Changing an antibody Fv step by step against ApaG

The target is the protein ApaG from Alphaproteobacteria, or possibly one domain of it. The site considered here is a surface formed mostly by beta strands and their neighbouring loops.

The target sequence: MYSQTTRDIEVTVKPFYLDDQSSPGDNHFVWAYRVRIVNKGSRTVQLLRRHWVITDAIGRVQEVKGPGVVGEQPVLRPGDAYEYTSGTPLPTPSGIMVGTYEMEDEDGSAFDIAIPAFSLDSPHEKPRLN

The starting antibody, as heavy and light variable domains: VH: QVQLQESGPGLVKPSETLSLTCTVSGFSVINQDLHWVRQAPGKGLEWLGVILDIGNPLYNTPFTSRLTISVDTSKNQFSLKLSSVTAADTAVYYCARSLDDALAHWGQGTLVTVSS VL: EIVLTQSPDFQSVTPKEKVTITCRASQSVSKYLHWYQQKPDQSPKLLIKHATTLESGIPSRFSGSGSGTDFTLTINSLEAEDAATYYCQQHYRVPPTFGQGTKLEIK

The two are predicted to dock like this:
């Protein structure tokens, strides 16, 4: 369980490896990750965009940017929570994800909130020697 | 070099299912925002939907009951199925990849005619 | 959804002249407005992303300006190869939407 708070908005991530959707012999490794976003602040916000930075086990970096999460741009009033599950494949048996969400406040001002960095671990990963 | 190419039947009968495949080279379909856009003859561009990660695709509202977008990572392809077609579905169909929120790479397009 | 209205729908233009195409959004799209060029029987080609950023390989005679609701594509000394239909597109709000297009022809 990974968590980080930015401007009273808490982002929590739980990753899990999907054995049944992975094919290690074909270098295809799949994770789901559950994200929970809680507005602990006093102002209404709306999630507009996501930005993920995904690094595989050999250091290859991929960025994913786009509007919304799972096709939605949720509005979070004070005390509201939003939860979704998505996933990512990697060509390696492990990796790291980190990112941001771009939010809009009641006044139309945009700001970023952090997504905590989390590891994508699998039973097929090798220990790092250095 | 990045390349996307649509393939599939050019003629589909009314009430049947339109099925297209986009074959991709120069990048992996993994963790990409991969879109379908169509253009009826003489008309503008119409966004159909996008496939994101391994999650559910997002479809434009008029198409939610008829459209399926899926990805095949082993073949480096993604596909479109549009059920119950009518003449109004006659169009050039494009696959596209968005980078930095813009549709940076497009296939050449394939004309699909819906006719009896 | 956000409606994008382009102006004009059609324009007949003389080579080497300056051409201006506008795109107006029904509500703010911030900077997330993109411009595409589509020549006859070809796929669209990204010219400008995020209102003002010129794509690699696009001639410098093309420029974009604006933010919020009012955007402009400028061709600063038109060439014959610029005869095409131009589309704006927003990707600030889901779903993404396109303008109706502006067709440029050479006189």
């Amino acid at each position: 369980m990974y968590s980080q708070t930015t401007r009273d908005i808490e982002v929590t991530v739980k990753p899990f490896y999907l054995d049944d959707q992975s094919s290690p012999g074909d270098n295809h490794f799949v994770w789901a990750y559950r994200v929970r976003i809680v507005n602990k602040g006093s102002r209404t916000v709306q999630l507009l965009r996501r930005h993920w930075v995904i690094t595989d086990a050999i250091g290859r970096v991929q960025e994913v940017k786009g509007p919304g999460v799972v096709g939605e741009q949720p509005v979070l009033r004070p005390g509201d929570a939003y939860e979704y599950t998505s996933g990512t494949p990697l060509p390696t048996p492990s990796g790291i994800m980190v990112g941001t969400y771009e939010m809009e406040d009641e006044d139309g001002s945009a700001f970023d909130i952090a997504i905590p960095a989390f590891s994508l671990d699998s039973p097929h990963e090798k220990p790092r020697l250095n | 070099q990045v390349q996307l190419q649509e393939s599939g039947p050019g003629l589909v009968k009314p009430s049947e299912t339109l099925s297209l495949t986009c074959t991709v080279s120069g990048f992996s379909v993994i963790n990409q925002d991969l879109h379908w856009v169509r253009q009826a003859p003489g008309k503008g561009l119409e966004w159909l939907g996008v496939i994101l990660d391994i999650g559910n695709p997002l479809y434009n509202t008029p198409f939610t009951s008829r459209l399926t977008i899926s990805v095949d990572t082993s073949k480096n392809q993604f596909s479109l199925k549009l059920s119950s077609v009518t003449a109004a579905d006659t169009a050039v169909y494009y696959c596209a990849r968005s980078l930095d929120d813009a549709l940076a790479h497009w296939g050449q397009g394939t004309l699909v005619t819906v006719s009896s | 959804e956000i409606v994008l209205t382009q102006s004009p729908d059609f324009q007949s233009v003389t080579p080497k002249e300056k051409v201006t195409i506008t795109c107006r959004a029904s509500q703010s799209v911030s900077k997330y407005l993109h411009w595409y060029q589509q020549k006859p029987d070809q796929s669209p080609k990204l010219l400008i992303k995020h209102a003002t950023t010129l794509e690699s390989g696009i001639p410098s005679r093309f420029s974009g300006s604006g933010s919020g609701t009012d955007f402009t594509l400028t061709i600063n000394s038109l060439e014959a190869e610029d005869a095409a239909t131009y589309y704006c597109q927003q990707h600030y709000r889901v779903p993404p939407t396109f303008g109706q297009g502006t067709k440029l022809e050479i006189k």

Every structure here is a prediction, and every outcome is computed from the modelled interface rather than measured. Numbering is sequential along each chain and follows no antibody scheme. Each step alters the parent sequence, meaning the best design so far.

Step 1 combines light Y32->Q in CDR-L1 with light H91->I in CDR-L3, and the result is a predicted loss. One aromatic ring gives way to a polar amide and another to a branched hydrocarbon. The model cannot reliably place either the starting antibody or this variant on the target, so contacts offer no explanation. Neither change is kept.

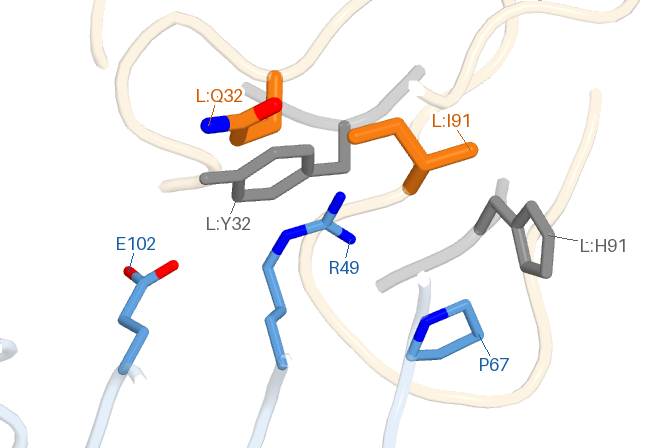
Light H91->I and Y32->Q are shown with target R49, P67 and E102, with old side chains in gray, new ones in orange and target residues in blue. Here and below, any dashes link polar atoms that lie close in one sampled model; a bond that most other predictions lack is treated as absent in the text.

Step 2 makes light Y32->L alone, leaving the antibody less likely to bind, by the model. Leucine is hydrophobic but lacks the ring and hydroxyl of tyrosine. Either feature may matter, although the binding position remains too uncertain to say which.

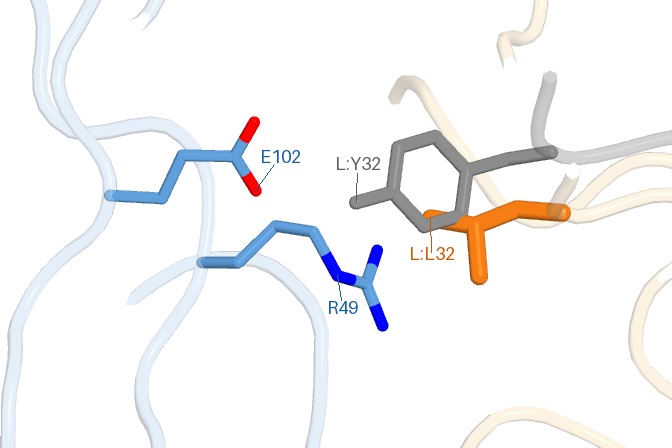
Light Y32->L is shown with target R49 and E102.

In step 3, heavy D33->E in CDR-H1 and heavy D100->L in CDR-H3 together bring a predicted loss. The first lengthens an acidic side chain, and the second removes a negative charge. With no dependable pose, the loss cannot be traced to either, and both aspartates stay.

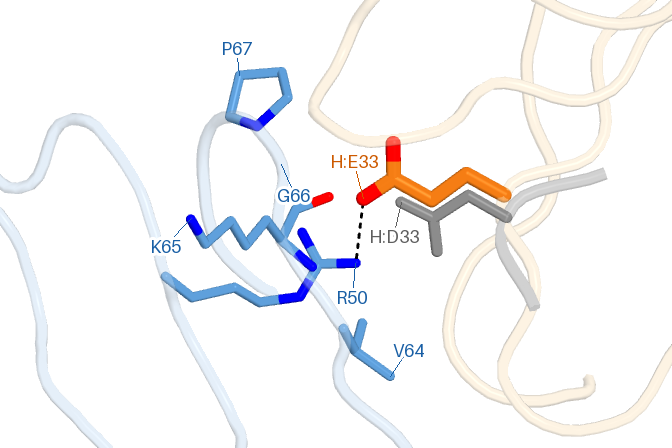
Heavy D33->E is shown with target R50, V64, K65, G66 and P67.

Step 4, light Y32->D, gives a predicted loss, again without a settled pose. Glutamine, leucine and aspartate have all appeared here in poorer variants, which suggests that the large aromatic side chain is useful. The starting antibody remains the parent sequence.

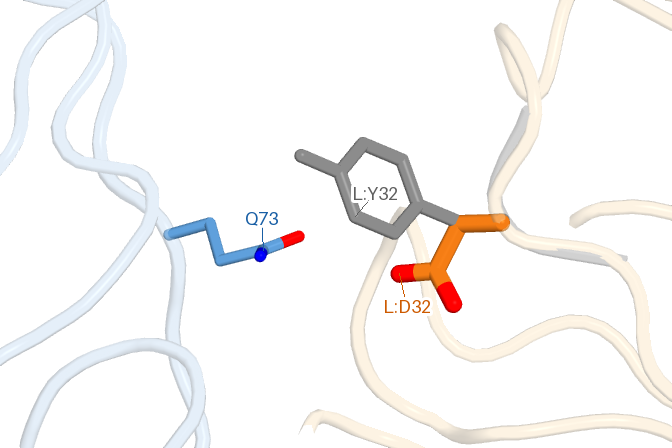
Light Y32->D is shown with target Q73, with the old binder laid onto the new pose.

Step 5 makes light Y92->H in CDR-L3, and the model finds the antibody more likely to bind. A credible pose now emerges, in which light H92 hydrogen bonds through its backbone to target Q73. A backbone bond does not require histidine, so the benefit may come from removing the bulkier tyrosine and letting the loop settle. The change is carried forward.

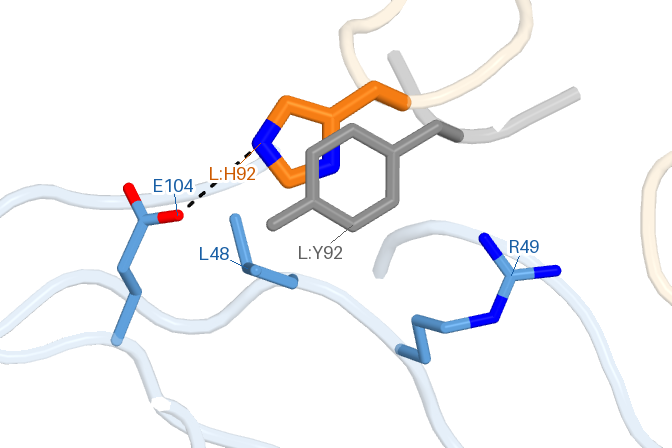
Light Y92->H is shown with target L48, R49 and E104.

Step 6, heavy D101->Y in CDR-H3, produces a large predicted loss. In the parent sequence, the aspartate lies against target R49 and forms a salt bridge with it. With tyrosine, the model no longer finds a trustworthy placement. This particular parent may depend on that charge pair, or tyrosine may sit poorly in the loop. The change is dropped.

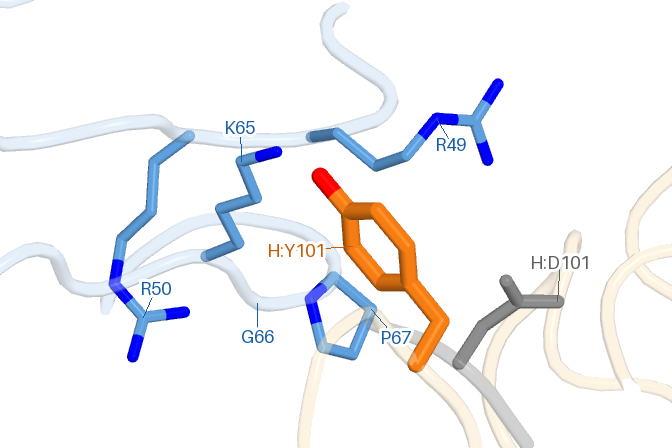
Heavy D101->Y is shown with target R49, R50, K65, G66 and P67.

Step 7 pairs heavy G55->L in CDR-H2 with light H91->D, for a predicted gain. The glycine has no consistent contact, whereas leucine rests against target S86 and G87, whose small size leaves room for a side chain to approach the strand. Light D91 keeps the backbone hydrogen bond to target R49 and trades the histidine's packing against target P67 for a salt bridge with that arginine.

Elsewhere, heavy N31 gains a hydrogen bond to the backbone of target P89. Heavy N56 now touches target V70 and moves its hydrogen bond from target S86 to the backbone of target T85. Either change could account for the gain, and both enter the parent sequence.

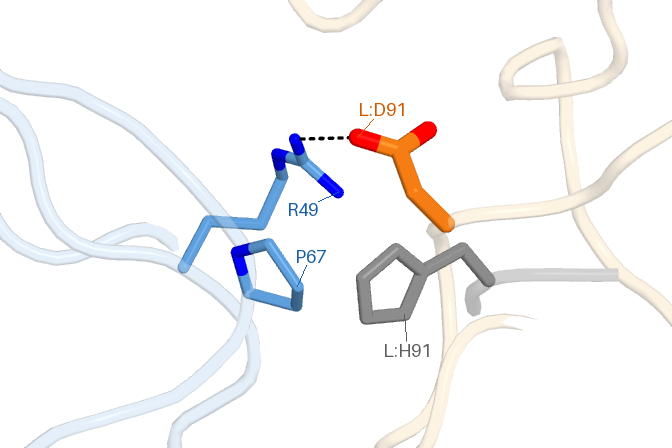
Light H91->D is shown with target R49 and P67.

With step 8, heavy L58->S in CDR-H2, the antibody becomes far more likely to bind, by the model. Leucine presses against target G71, while serine only grazes it. A reduced contact does not by itself explain so large a gain, though a small polar residue may relieve crowding beside this target loop. The serine is kept.

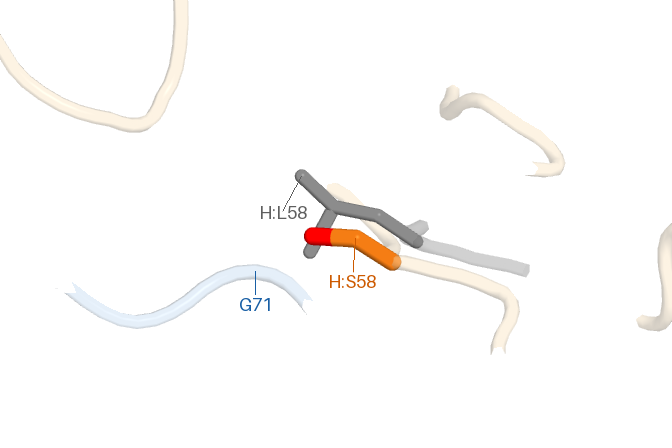
Heavy L58->S is shown with target G71.

Step 9 combines heavy L55->K with light Y32->A, and a large predicted loss follows. In the parent sequence, heavy L55 covers target S86 and G87, while light Y32 lies against target R49 and hydrogen bonds to target E102. The variant has no reliable pose. Lysine puts a charge at a packing position, and alanine removes both ring and hydroxyl. The latter fits the earlier losses at light 32, but the effects cannot be separated, and both changes are discarded.

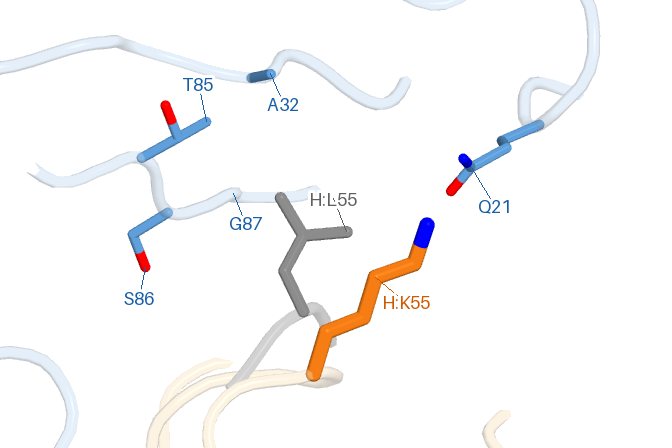
Heavy L55->K is shown with target Q21, A32, T85, S86 and G87.

Step 10, heavy I54->Y in CDR-H2, leaves predicted binding about level. Tyrosine retains the packing against target V30 and P89, and also reaches target H28, touching it and forming a hydrogen bond. However, heavy D53 loses contact with target G87, and heavy T73 in the framework loses its own hydrogen bond to target H28. The additions and losses may cancel, and the parent sequence keeps isoleucine.

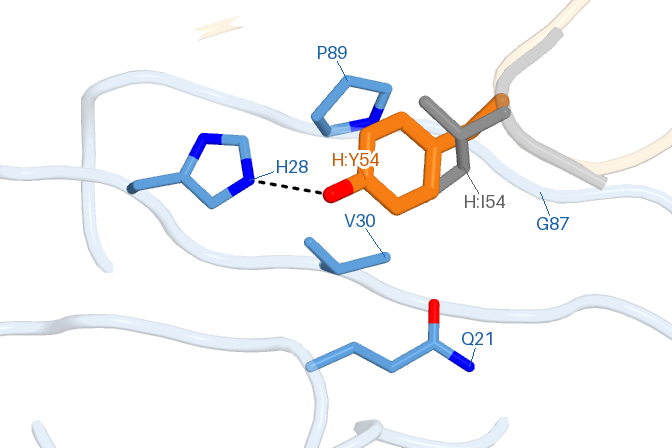
Heavy I54->Y is shown with target Q21, H28, V30, G87 and P89.

In step 11, heavy D101->W and light V94->I in CDR-L3 yield a predicted gain. Tryptophan gives up the aspartate's salt bridges with target R49 and K65 and lies against target G66 and P67, a surface suited to a broad, flat ring. Neighbouring heavy D100 now pairs with target R49 and touches target K65. Light I94 keeps the valine's contacts with target P67 and Q73 and extends to target G71, while heavy T73 loses its hydrogen bond to target H28.

The handover to heavy D100 may explain why an aromatic residue is tolerated here but not in step 6. The ring and the parent sequence also differ, however, and neither change is tested alone. Both are carried forward.

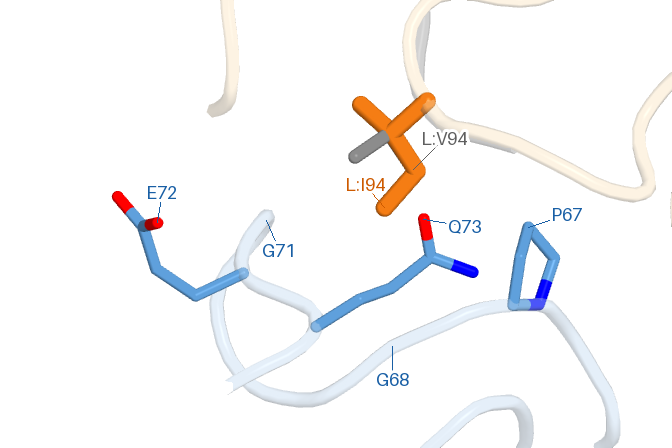
Light V94->I is shown with target P67, G68, G71, E72 and Q73.

Step 12 makes heavy L55->I, with little predicted difference. Isoleucine keeps the contact with target G87 but not with target S86, while heavy I54 gains packing against target P89. The loop seems able to accommodate either branching pattern, and leucine stays.

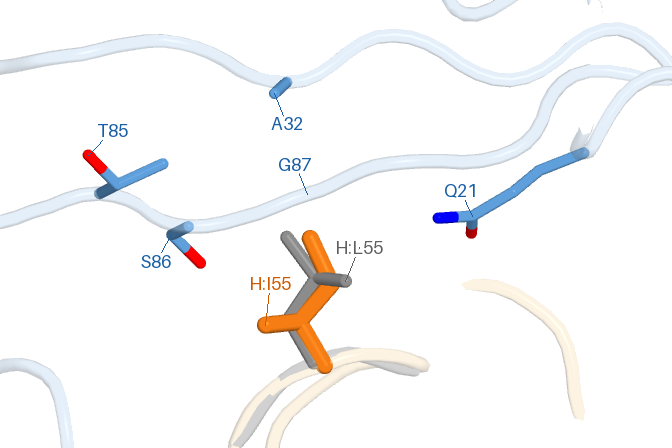
Heavy L55->I is shown with target Q21, A32, T85, S86 and G87.

Step 13 joins heavy I54->L to light R93->K in CDR-L3, and the variant is about as likely to bind, by the model. In this parent sequence, heavy I54 only brushes target Q21 and V30, whereas leucine settles against target V30 and P89. Lysine preserves the hydrogen bond to target Q46 but loses the arginine's salt bridge with target E104, despite having the same charge. These effects may offset each other, or both may be small. Neither change is adopted.

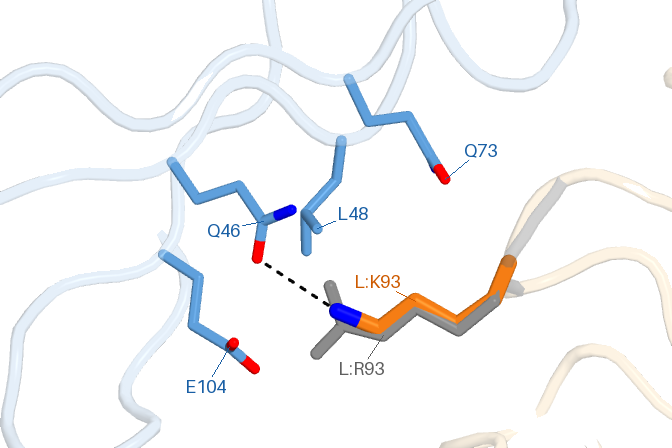
Light R93->K is shown with target Q46, L48, Q73 and E104.

Step 14, light I94->L, is essentially neutral in the prediction. Both residues fit against target P67, G71 and Q73 and hydrogen bond through their backbone to that glutamine. Hydrophobic bulk appears to count for more here than exact shape. The parent sequence is unchanged.

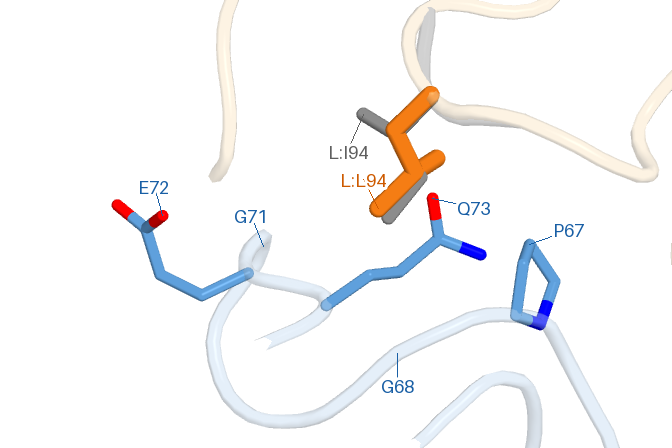
Light I94->L is shown with target P67, G68, G71, E72 and Q73.

Step 15 makes light H92->S, and predicted binding holds steady. Serine forms the same backbone hydrogen bond to target Q73, supporting the inference that step 5 owes more to losing tyrosine than to gaining histidine. With no advantage to the swap, histidine stays.

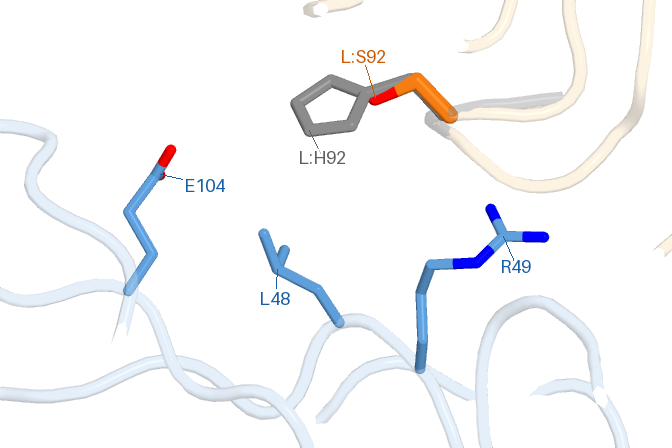
Light H92->S is shown with target L48, R49 and E104.

Step 16 combines heavy N56->H in CDR-H2 with light D91->H, making the antibody far less likely to bind, by the model. Heavy H56 retains the contact with target V70 and the hydrogen bond to the backbone of target T85. Light H91 keeps its backbone bond to target R49, but an ordinary hydrogen bond replaces the salt bridge. The lost charge pair is the more evident cause and agrees with step 7, although neither step isolates it. Both changes are dropped.

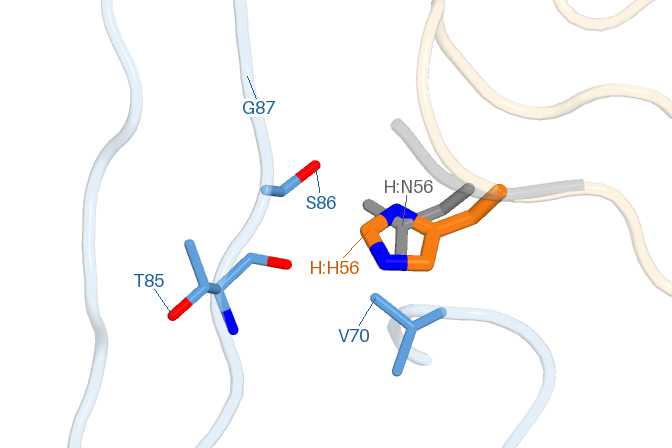
Heavy N56->H is shown with target V70, T85, S86 and G87.

The best design overall is the one from step 11, carrying heavy G55->L, L58->S and D101->W with light H91->D, Y92->H and V94->I. The model is confident of its interface and finds it far more likely to bind than the starting antibody.

Its sequence: VH: QVQLQESGPGLVKPSETLSLTCTVSGFSVINQDLHWVRQAPGKGLEWLGVILDILNPSYNTPFTSRLTISVDTSKNQFSLKLSSVTAADTAVYYCARSLDWALAHWGQGTLVTVSS VL: EIVLTQSPDFQSVTPKEKVTITCRASQSVSKYLHWYQQKPDQSPKLLIKHATTLESGIPSRFSGSGSGTDFTLTINSLEAEDAATYYCQQDHRIPPTFGQGTKLEIK

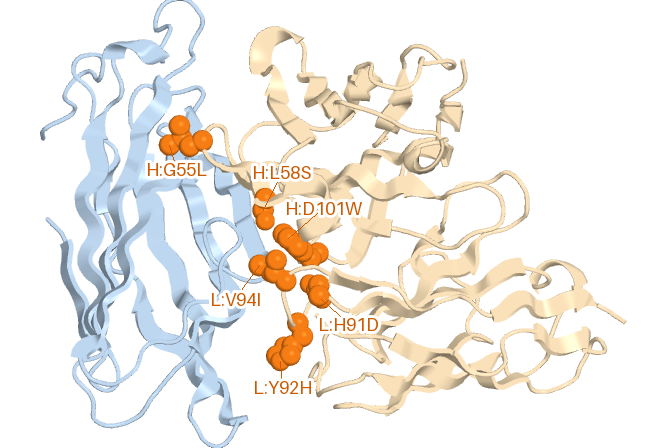
The whole final complex is shown with the target in pale blue, the antibody in pale orange and the side chains that differ from the start as orange spheres.

Against this target, the predictions favor acidic side chains facing the site's arginines: light D91 and heavy D100 at target R49, and heavy D33 at target R50. They also favor tyrosine at light 32, where it spans target R49 and E102. Around these charges, the preferred design has hydrophobic packing, with tryptophan at heavy 101 over target G66 and P67, isoleucine or leucine at light 94 against target P67, G71 and Q73, and either of those residues at heavy 55 over target G87. Polar heavy N31, D53 and N56 supply hydrogen bonds along the target strand from T85 to P89.

The clearest evidence from single changes favors a small serine at heavy 58 and a residue smaller than tyrosine, such as histidine or serine, at light 92. Heavy 54 accepts several large side chains, and light 93 appears to take either arginine or lysine. The predictions argue against replacing light Y32, restoring leucine at heavy 58 or placing tyrosine at heavy 101. On the less certain evidence of paired changes, they also discourage lysine at heavy 55 and removing the negative charge at light 91 or heavy 100.